Designing a minibinder against a Saprolegnia bZIP transcription factor

The surface covered by the binder runs along a long target helix, across neighbouring strands, and onto the helices and tail at the target's C-terminal end. It mixes nonpolar patches with charged side chains. The target is a bZIP transcription factor from Saprolegnia, possibly just one domain of it, and the binder is a 67-residue protein with two helices joined by a loop.

Target sequence: MSIYEGQHKTHPRRLQQCRINQQKYRAQATAAMERLHNQVQSLLTETARLQGRLEWLHQAPTRGTVVARAFFAAFRHGLDGATAFVQTRMSPTLRFQGTGDLTAFVDHWRRYAQLEMTARAIEAVFLDETSGELLHCIGQLRLHLDAKSVQGIFPSLPLTSAAYTSLVTATLELPLVVRLIVHDDVVTAVDVDIGWASCVVRRLASAADAADVLLDVVRP

Starting binder: STRELMRRLRRDFRRRLIRVIEAIRENADQLSEETLEALADGIDEAQRAFGRLQFRLGPLADEEDAA

Backbone model:
């Protein structure tokens, strides 16, 4: 004997209402995806337009390239073995990532367990006598992650997550861009851009997990 | 000033980038693999392009402050 006869059999009008609601949800999701694509394109377009207003056409001298190669040689395996370069070739007033300092730069590398950083192309642009040279270094970062490095790089990532489990033993190959300003053979500014998004998206099974990981590595 | 412009651009760029990442999380079950990879490539490209702009503006801001 049924105490509650459920309304499990859907009335024809409710079935139509369900289909209409599903169509509306899918249209909203499609519009959201289109907005995501447009937002990324807008970021690319806006940045390119701003760069187009800045015309930096300088023939680069090769002195800064020597310092950039020394940088990659010293930091090939991260901070270990780089002490002499830091002490002799990096300014105490170094600007790191626009807002950080030399301590922030050193701390950046301390988070990684085992790494290999290489440059495949170095382009030098002469700025002026007081600023020196800008070195645009395109390369690769290979990371061998462990529990400490994952927790340091992705501090918001729960230890119980599938993403943590996947990353904690991972070896990642990441596109790398390093920018240096070199004046009088001393590095006065450093930017490091790591291509986390492409790597993380291809490695993690879930887009939600990838998004969570990416929030920790967005530039400040 | 150039430094104030840089701060505003960086803040605005970061805000927009975070919104894209959060939208990926919110729509994760509706994203195809191709769409997600294209978005990820775009995120990496946008960050590289913005990093280049910011880095080029740094010396201009320093010169302006010194004047």
């Amino acid at each position: 004997m049924s105490i509650y006869e459920g309304q499990h059999k859907t009335h024809p009008r409710r079935l139509q209402q369900c289909r209409i609601n599903q169509q509306k949800y899918r249209a909203q999701a499609t519009a959201a995806m289109e907005r995501l694509h447009n937002q990324v394109q807008s970021l690319l377009t806006e940045t390119a337009r701003l760069q187009g207003r800045l015309e930096w056409l300088h023939q680069a001298p090769t002195r800064g390239t020597v310092v950039a190669r020394a940088f990659f040689a010293a930091f090939r395996h991260g901070l270990d073995g780089a002490t002499a370069f830091v002490q002799t070739r990096m300014s105490p007033t170094l600007r790191f990532q626009g807002t950080g300092d030399l301590t922030a730069f050193v701390d950046h590398w301390r988070r990684y367990a085992q790494l290999e950083m290489t440059a495949r192309a170095i382009e030098a642009v002469f700025l002026d006598e007081t600023s020196g040279e800008l070195l645009h270094c395109i390369g690769q970062l290979r990371l061998h992650l462990d529990a400490k490095s994952v927790q340091g790089i992705f501090p918001s990532l729960p230890l119980t997550s599938a993403a943590y489990t996947s990353l904690v033993t991972a070896t990642l190959e990441l596109p790398l861009v390093v920018r240096l300003i070199v004046h009088d053979d001393v590095v006065t500014a450093v930017d490091v851009d790591i291509g986390w998004a492409s790597c993380v998206v291809r490695r993690l099974a879930s887009a939600a997990d990838a998004a969570d990981v990416l929030l920790d590595v967005v530039r400040p | 000033s150039t430094r104030e412009l840089m701060r505003r651009l960086r803040r605005d760029f970061r805000r927009r980038l975070i919104r894209v990442i959060e939208a990926i999380r919110e729509n994760a079950d509706q994203l195809s693999e191709e769409t997600l990879e294209a978005l990820a490539d775009g995120i990496d490209e946008a960050q590289r392009a913005f990093g280049r702009l910011q880095f080029r503006l740094g010396p201009l801001a320093d010169e302006e402050d010194a004047a």

All structures and binding outcomes here are computational estimates, and none has been measured. Each mutant carries one substitution in the binder and is compared with the incumbent, the best design up to that point.

1. What does R48F, in the binder's second helix, do to the starting design? The mutant ranks far better and becomes the incumbent. Arg48 lies against the target's Val177 and forms a backbone hydrogen bond to its Arg179. Phe48 keeps both interactions and also meets the target's Pro175, Asp193, Ile194 and Gly195. An aromatic ring probably suits this largely nonpolar patch better than a flexible, charged side chain. Elsewhere, binder Arg52 gains a salt bridge to target Glu123, while binder Asp41 loses its hydrogen bond to target Ser198.

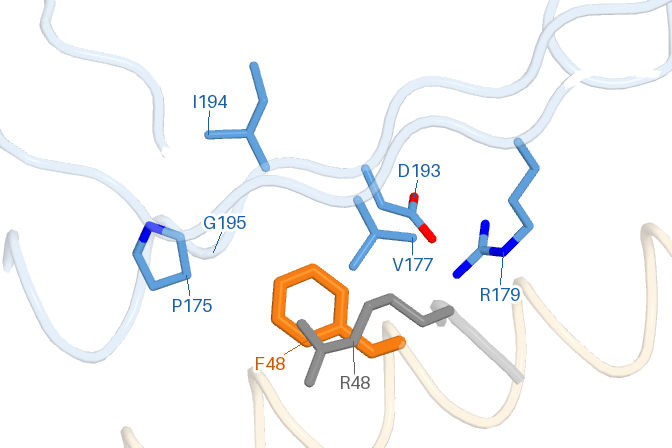
R48F, with the old side chain in gray, the new one in orange and target residues, including Pro175, Val177 and Ile194, in blue. Throughout, dashed lines are the polar contacts of just the one model drawn; some don't hold up in repeat predictions, and the text doesn't count them.

2. How does the neighbouring substitution A49S fare? It is predicted to be harmless but no real help, so the incumbent stays. Ala49 has no consistent target contact in the incumbent, whereas Ser49 rests against target Thr47. The added hydroxyl finds no hydrogen-bond partner on the target, which may be why it brings no benefit.

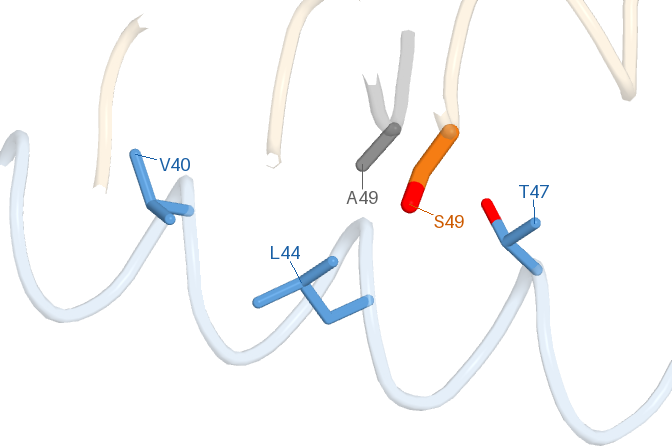
A49S beside the target's Val40, Leu44 and Thr47.

3. What follows from F55L, further along the second helix? The mutant scores far below the incumbent and is dropped. Phe55 spreads over the target's strands, touching Leu134, Arg179, Leu180, Ile181, Ala189, Val190 and Asp191. Leu55 retains only Leu134, Arg179 and Ile181, and the salt bridge from binder Arg52 to target Glu123 also disappears. Leucine is still hydrophobic, but it appears too small to cover the surface that the ring spans.

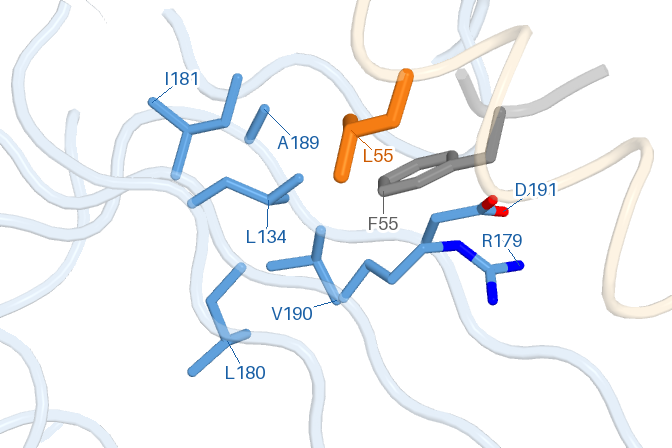
F55L among target residues including Leu134, Arg179, Ile181 and Val190.

4. Does S32G, in the loop between the binder's helices, make a difference? It is expected to help, and it is carried forward. Neither serine nor glycine makes a lasting target contact here, so any effect is presumably indirect. Glycine allows backbone angles that other residues disfavor and may let the helices settle differently. In keeping with that idea, binder Ile18 now meets target Val218, binder Leu39 meets target His37, and the backbone of binder Ala49 hydrogen-bonds to target Gln51.

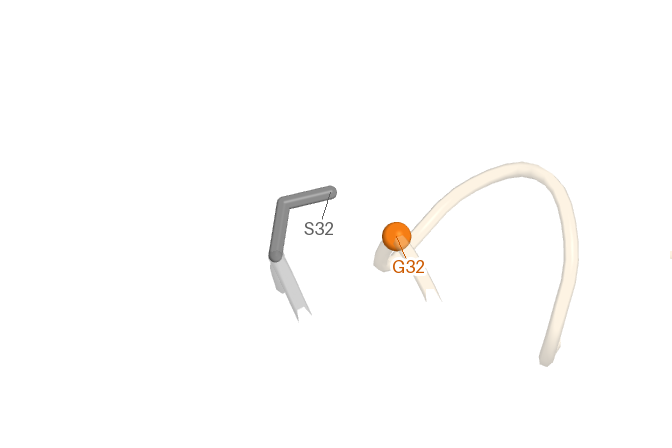
S32G, with no target residue close enough to be drawn.

5. Where does I24F, in the first helix, place the design? It ranks worse, and isoleucine is kept. Ile24 only grazes the target's Leu36, Ala207 and Ala211, while Phe24 presses against its Val201 and Ala207. However, the binder's own Leu36 loses Val201, and binder Asn27 and Leu39 lose target Met33 and His37, respectively. The ring seems to win its contacts by crowding its neighbours.

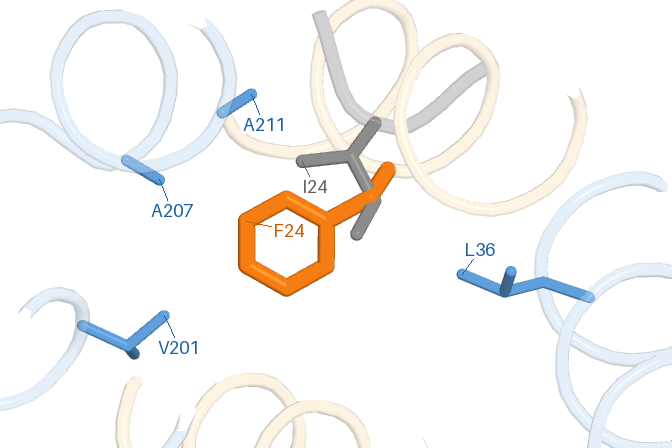
I24F with the target's Leu36, Val201, Ala207 and Ala211.

6. What is the effect of E37A, early in the second helix? The mutant scores level with the incumbent and is not adopted. Glu37 lies along target Arg202, whereas Ala37 merely brushes target Val201. The salt bridge from binder Asp41 to Arg202 goes too, suggesting that these contacts with the arginine contribute little.

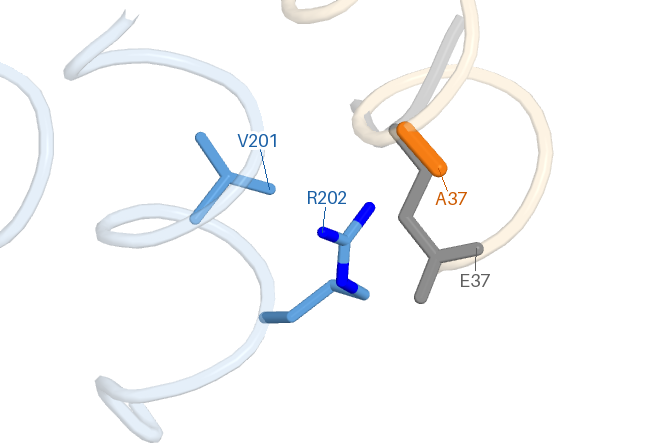
E37A near the target's Val201 and Arg202.

7. How does L36F, in the same turn of the binder's helix, compare? It is predicted to be harmful and is discarded. Binder Leu36 sits against the target's Val201 and Ala207, and Phe36 keeps these while adding Ala210. Farther away, binder Arg14 loses its hydrogen bond to the backbone of target Arg219, and binder Ile18 leaves target Val218. The extra bulk may shift the first helix away from the target's tail.

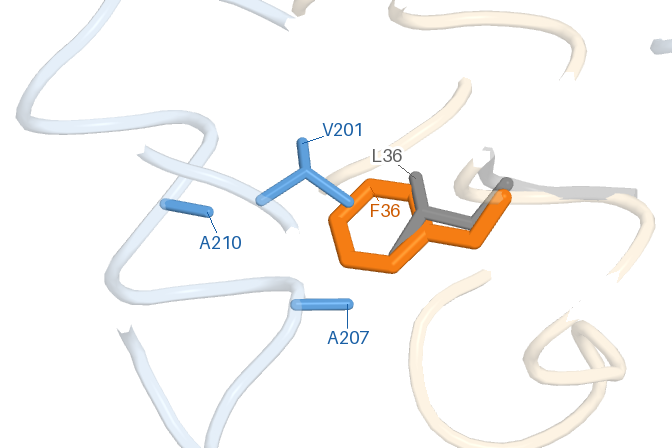
L36F facing the target's Val201, Ala207 and Ala210.

8. What comes of R3I, near the binder's N-terminus? This mutant ranks far worse, so the incumbent stands. Arg3 is close to target Arg95, a pairing of like charges, and Ile3 has no persistent target contact. Removing a repulsion would ordinarily be favorable, and the contacts do not explain the result.

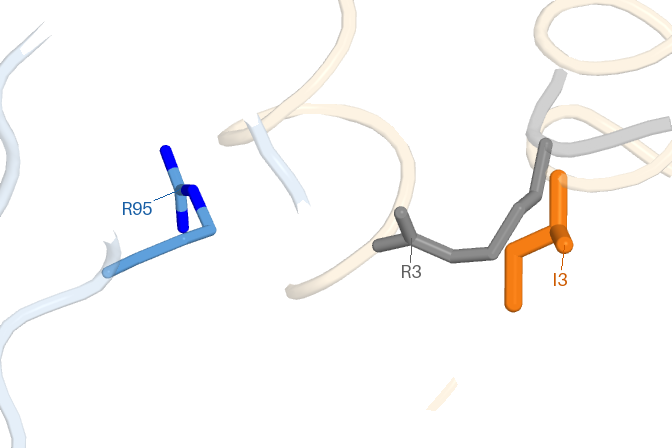
R3I and the target's Arg95.

9. Does A38V, in the second helix, alter the ranking? It leaves the ranking essentially unchanged, and alanine remains. Neither side chain engages the target steadily, so the added carbons probably have nothing to cover. Binder Arg16 gains a hydrogen bond to target Ser42 and binder Ile24 settles against target Leu36, without evident benefit.

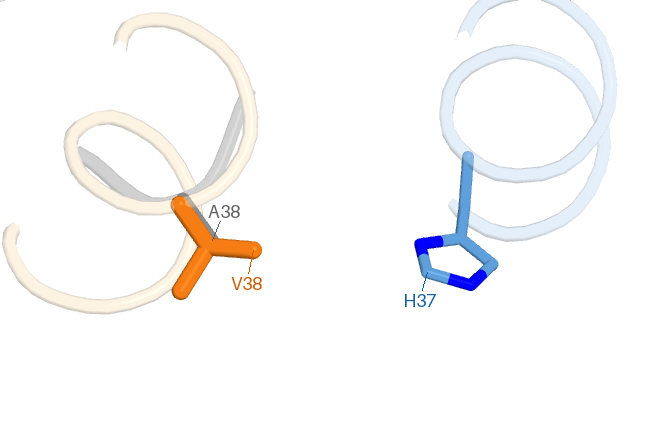
A38V near the target's His37.

10. What happens with D41Q, one turn further on? The prediction is neutral, and the incumbent is retained. Asp41 forms a salt bridge with target Arg202, while uncharged Gln41 only skims target Ser198. Binder Arg56 meanwhile gains a hydrogen bond to the backbone of target Glu55. Together with E37A, this suggests that the bridge to Arg202 is dispensable.

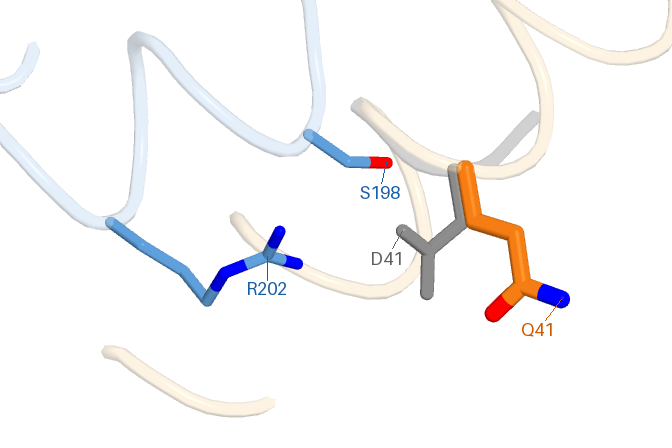
D41Q beside the target's Ser198 and Arg202.

11. How is I21F, in the first helix, expected to perform? It ranks about the same and is set aside. Ile21 touches the target's Ala211, Leu214 and Leu215, and Phe21 keeps the leucines but exchanges Ala211 for Val218. This nonpolar patch apparently accepts either shape, although contacts are lost elsewhere, including the hydrogen bond from binder Arg14 to the backbone of target Arg219.

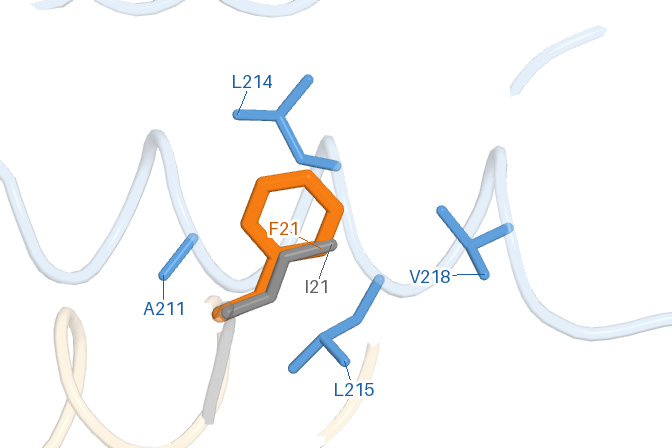
I21F against the target's Ala211, Leu214, Leu215 and Val218.

12. What does E63A do near the binder's C-terminus? The mutant scores above the incumbent and replaces it. Glu63 sits close to another negative side chain, target Asp128, whereas Ala63 makes no stable target contact. Relief of that repulsion is a plausible cause. Distant changes may also contribute: binder Arg16 gains a hydrogen bond to target Ser42 and a salt bridge to target Glu46, and binder Gln47 meets target Asp193.

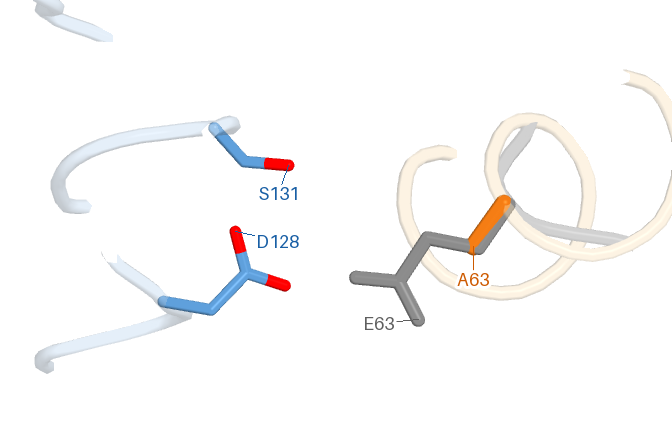
E63A near the target's Asp128 and Ser131.

13. Where does R10Y, in the first helix, leave the design? It is expected neither to help nor to hurt, and it is not taken up. Arg10 lies near the similarly charged target Arg219. Tyr10 rests on target Pro220 and hydrogen-bonds to the backbone of Arg219 and Pro220. Binder Arg16 loses its salt bridge to target Glu46, however, which may offset those gains.

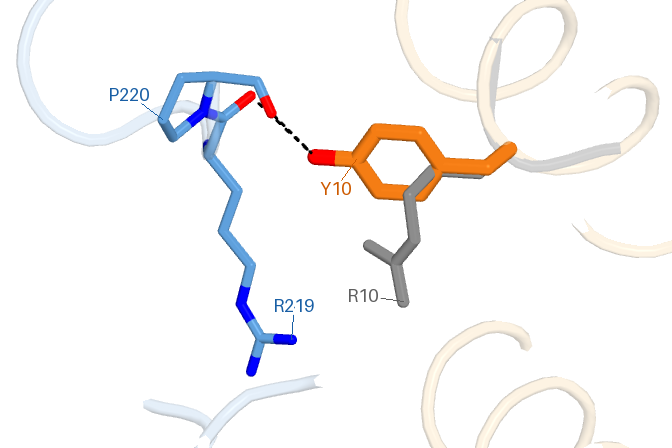
R10Y with the target's Arg219 and Pro220.

14. What is the outcome of D62I, late in the second helix? It is predicted to be very harmful, so aspartate stays. Asp62 forms a salt bridge with target Arg95, while Ile62 makes only glancing contact with the target's Leu127 and Ser131. Binder Arg16 also loses its links to target Ser42 and Glu46, and binder Gln47 its hydrogen bond to target Asp193. The charge pair probably helps hold the binder in position, a job isoleucine cannot do.

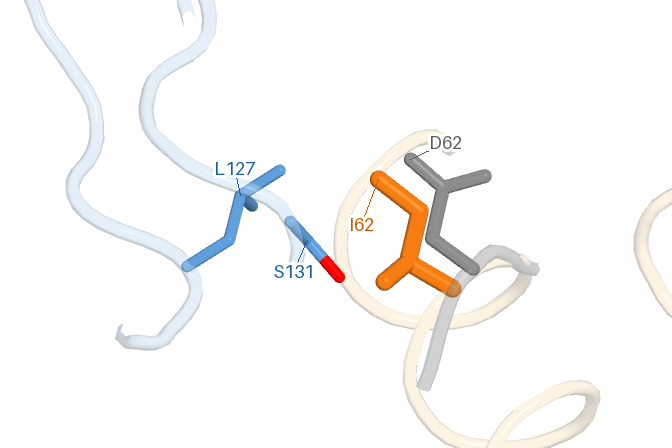
D62I near the target's Leu127 and Ser131, with the old binder laid onto the new pose.

15. Does Q30R, at the end of the first helix, change anything? The mutant ranks alongside the incumbent, which is kept. Gln30 and Arg30 both lie against the target's Tyr25 and Ala29. The carbon stem of either side chain can probably supply this contact, and the new charge finds no partner on the target.

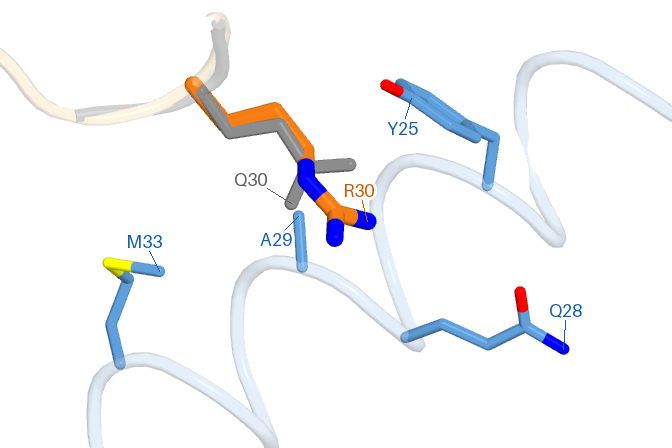
Q30R with the target's Tyr25, Gln28, Ala29 and Met33.

The best design overall combines R48F, S32G and E63A. It ranks far better than the starting binder, and its interface is predicted with confidence.

Final binder: STRELMRRLRRDFRRRLIRVIEAIRENADQLGEETLEALADGIDEAQFAFGRLQFRLGPLADAEDAA

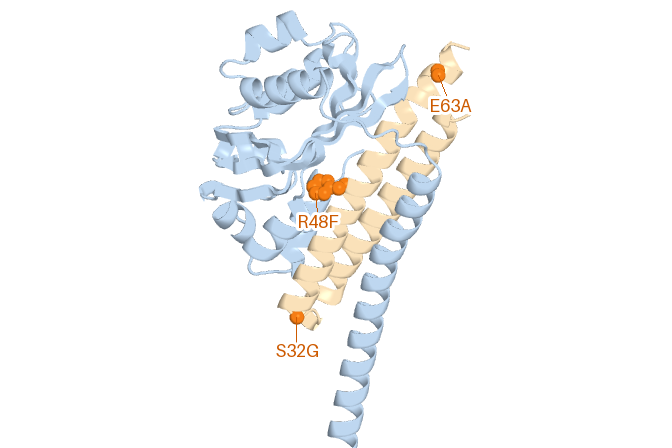
The final complex, with the target in pale blue, the binder in pale orange and the side chains that differ from the start as orange spheres.

What the predictions favor against this target is aromatic coverage of its strands: binder Phe48 over the patch around Pro175, Val177 and Ile194, and binder Phe55 over the surface around Leu134, Ile181 and Val190. Against the target's C-terminal helices, they favor isoleucine at binder position 24 and leucine at 36. Phenylalanine is best avoided at both, though it is tolerated at 21. Glycine is preferred to serine at loop position 32.

The preferred charges depend on location. The predictions favor aspartate at binder position 62, opposite target Arg95, and alanine over glutamate at 63, near target Asp128. They also favor arginine over isoleucine at binder position 3, for reasons the contacts leave unclear. Binder positions 10, 30, 37, 38, 41 and 49 tolerate the substitutions tried, so the features to protect first are the rings at 48 and 55, the acid at 62 and the arginine at 3.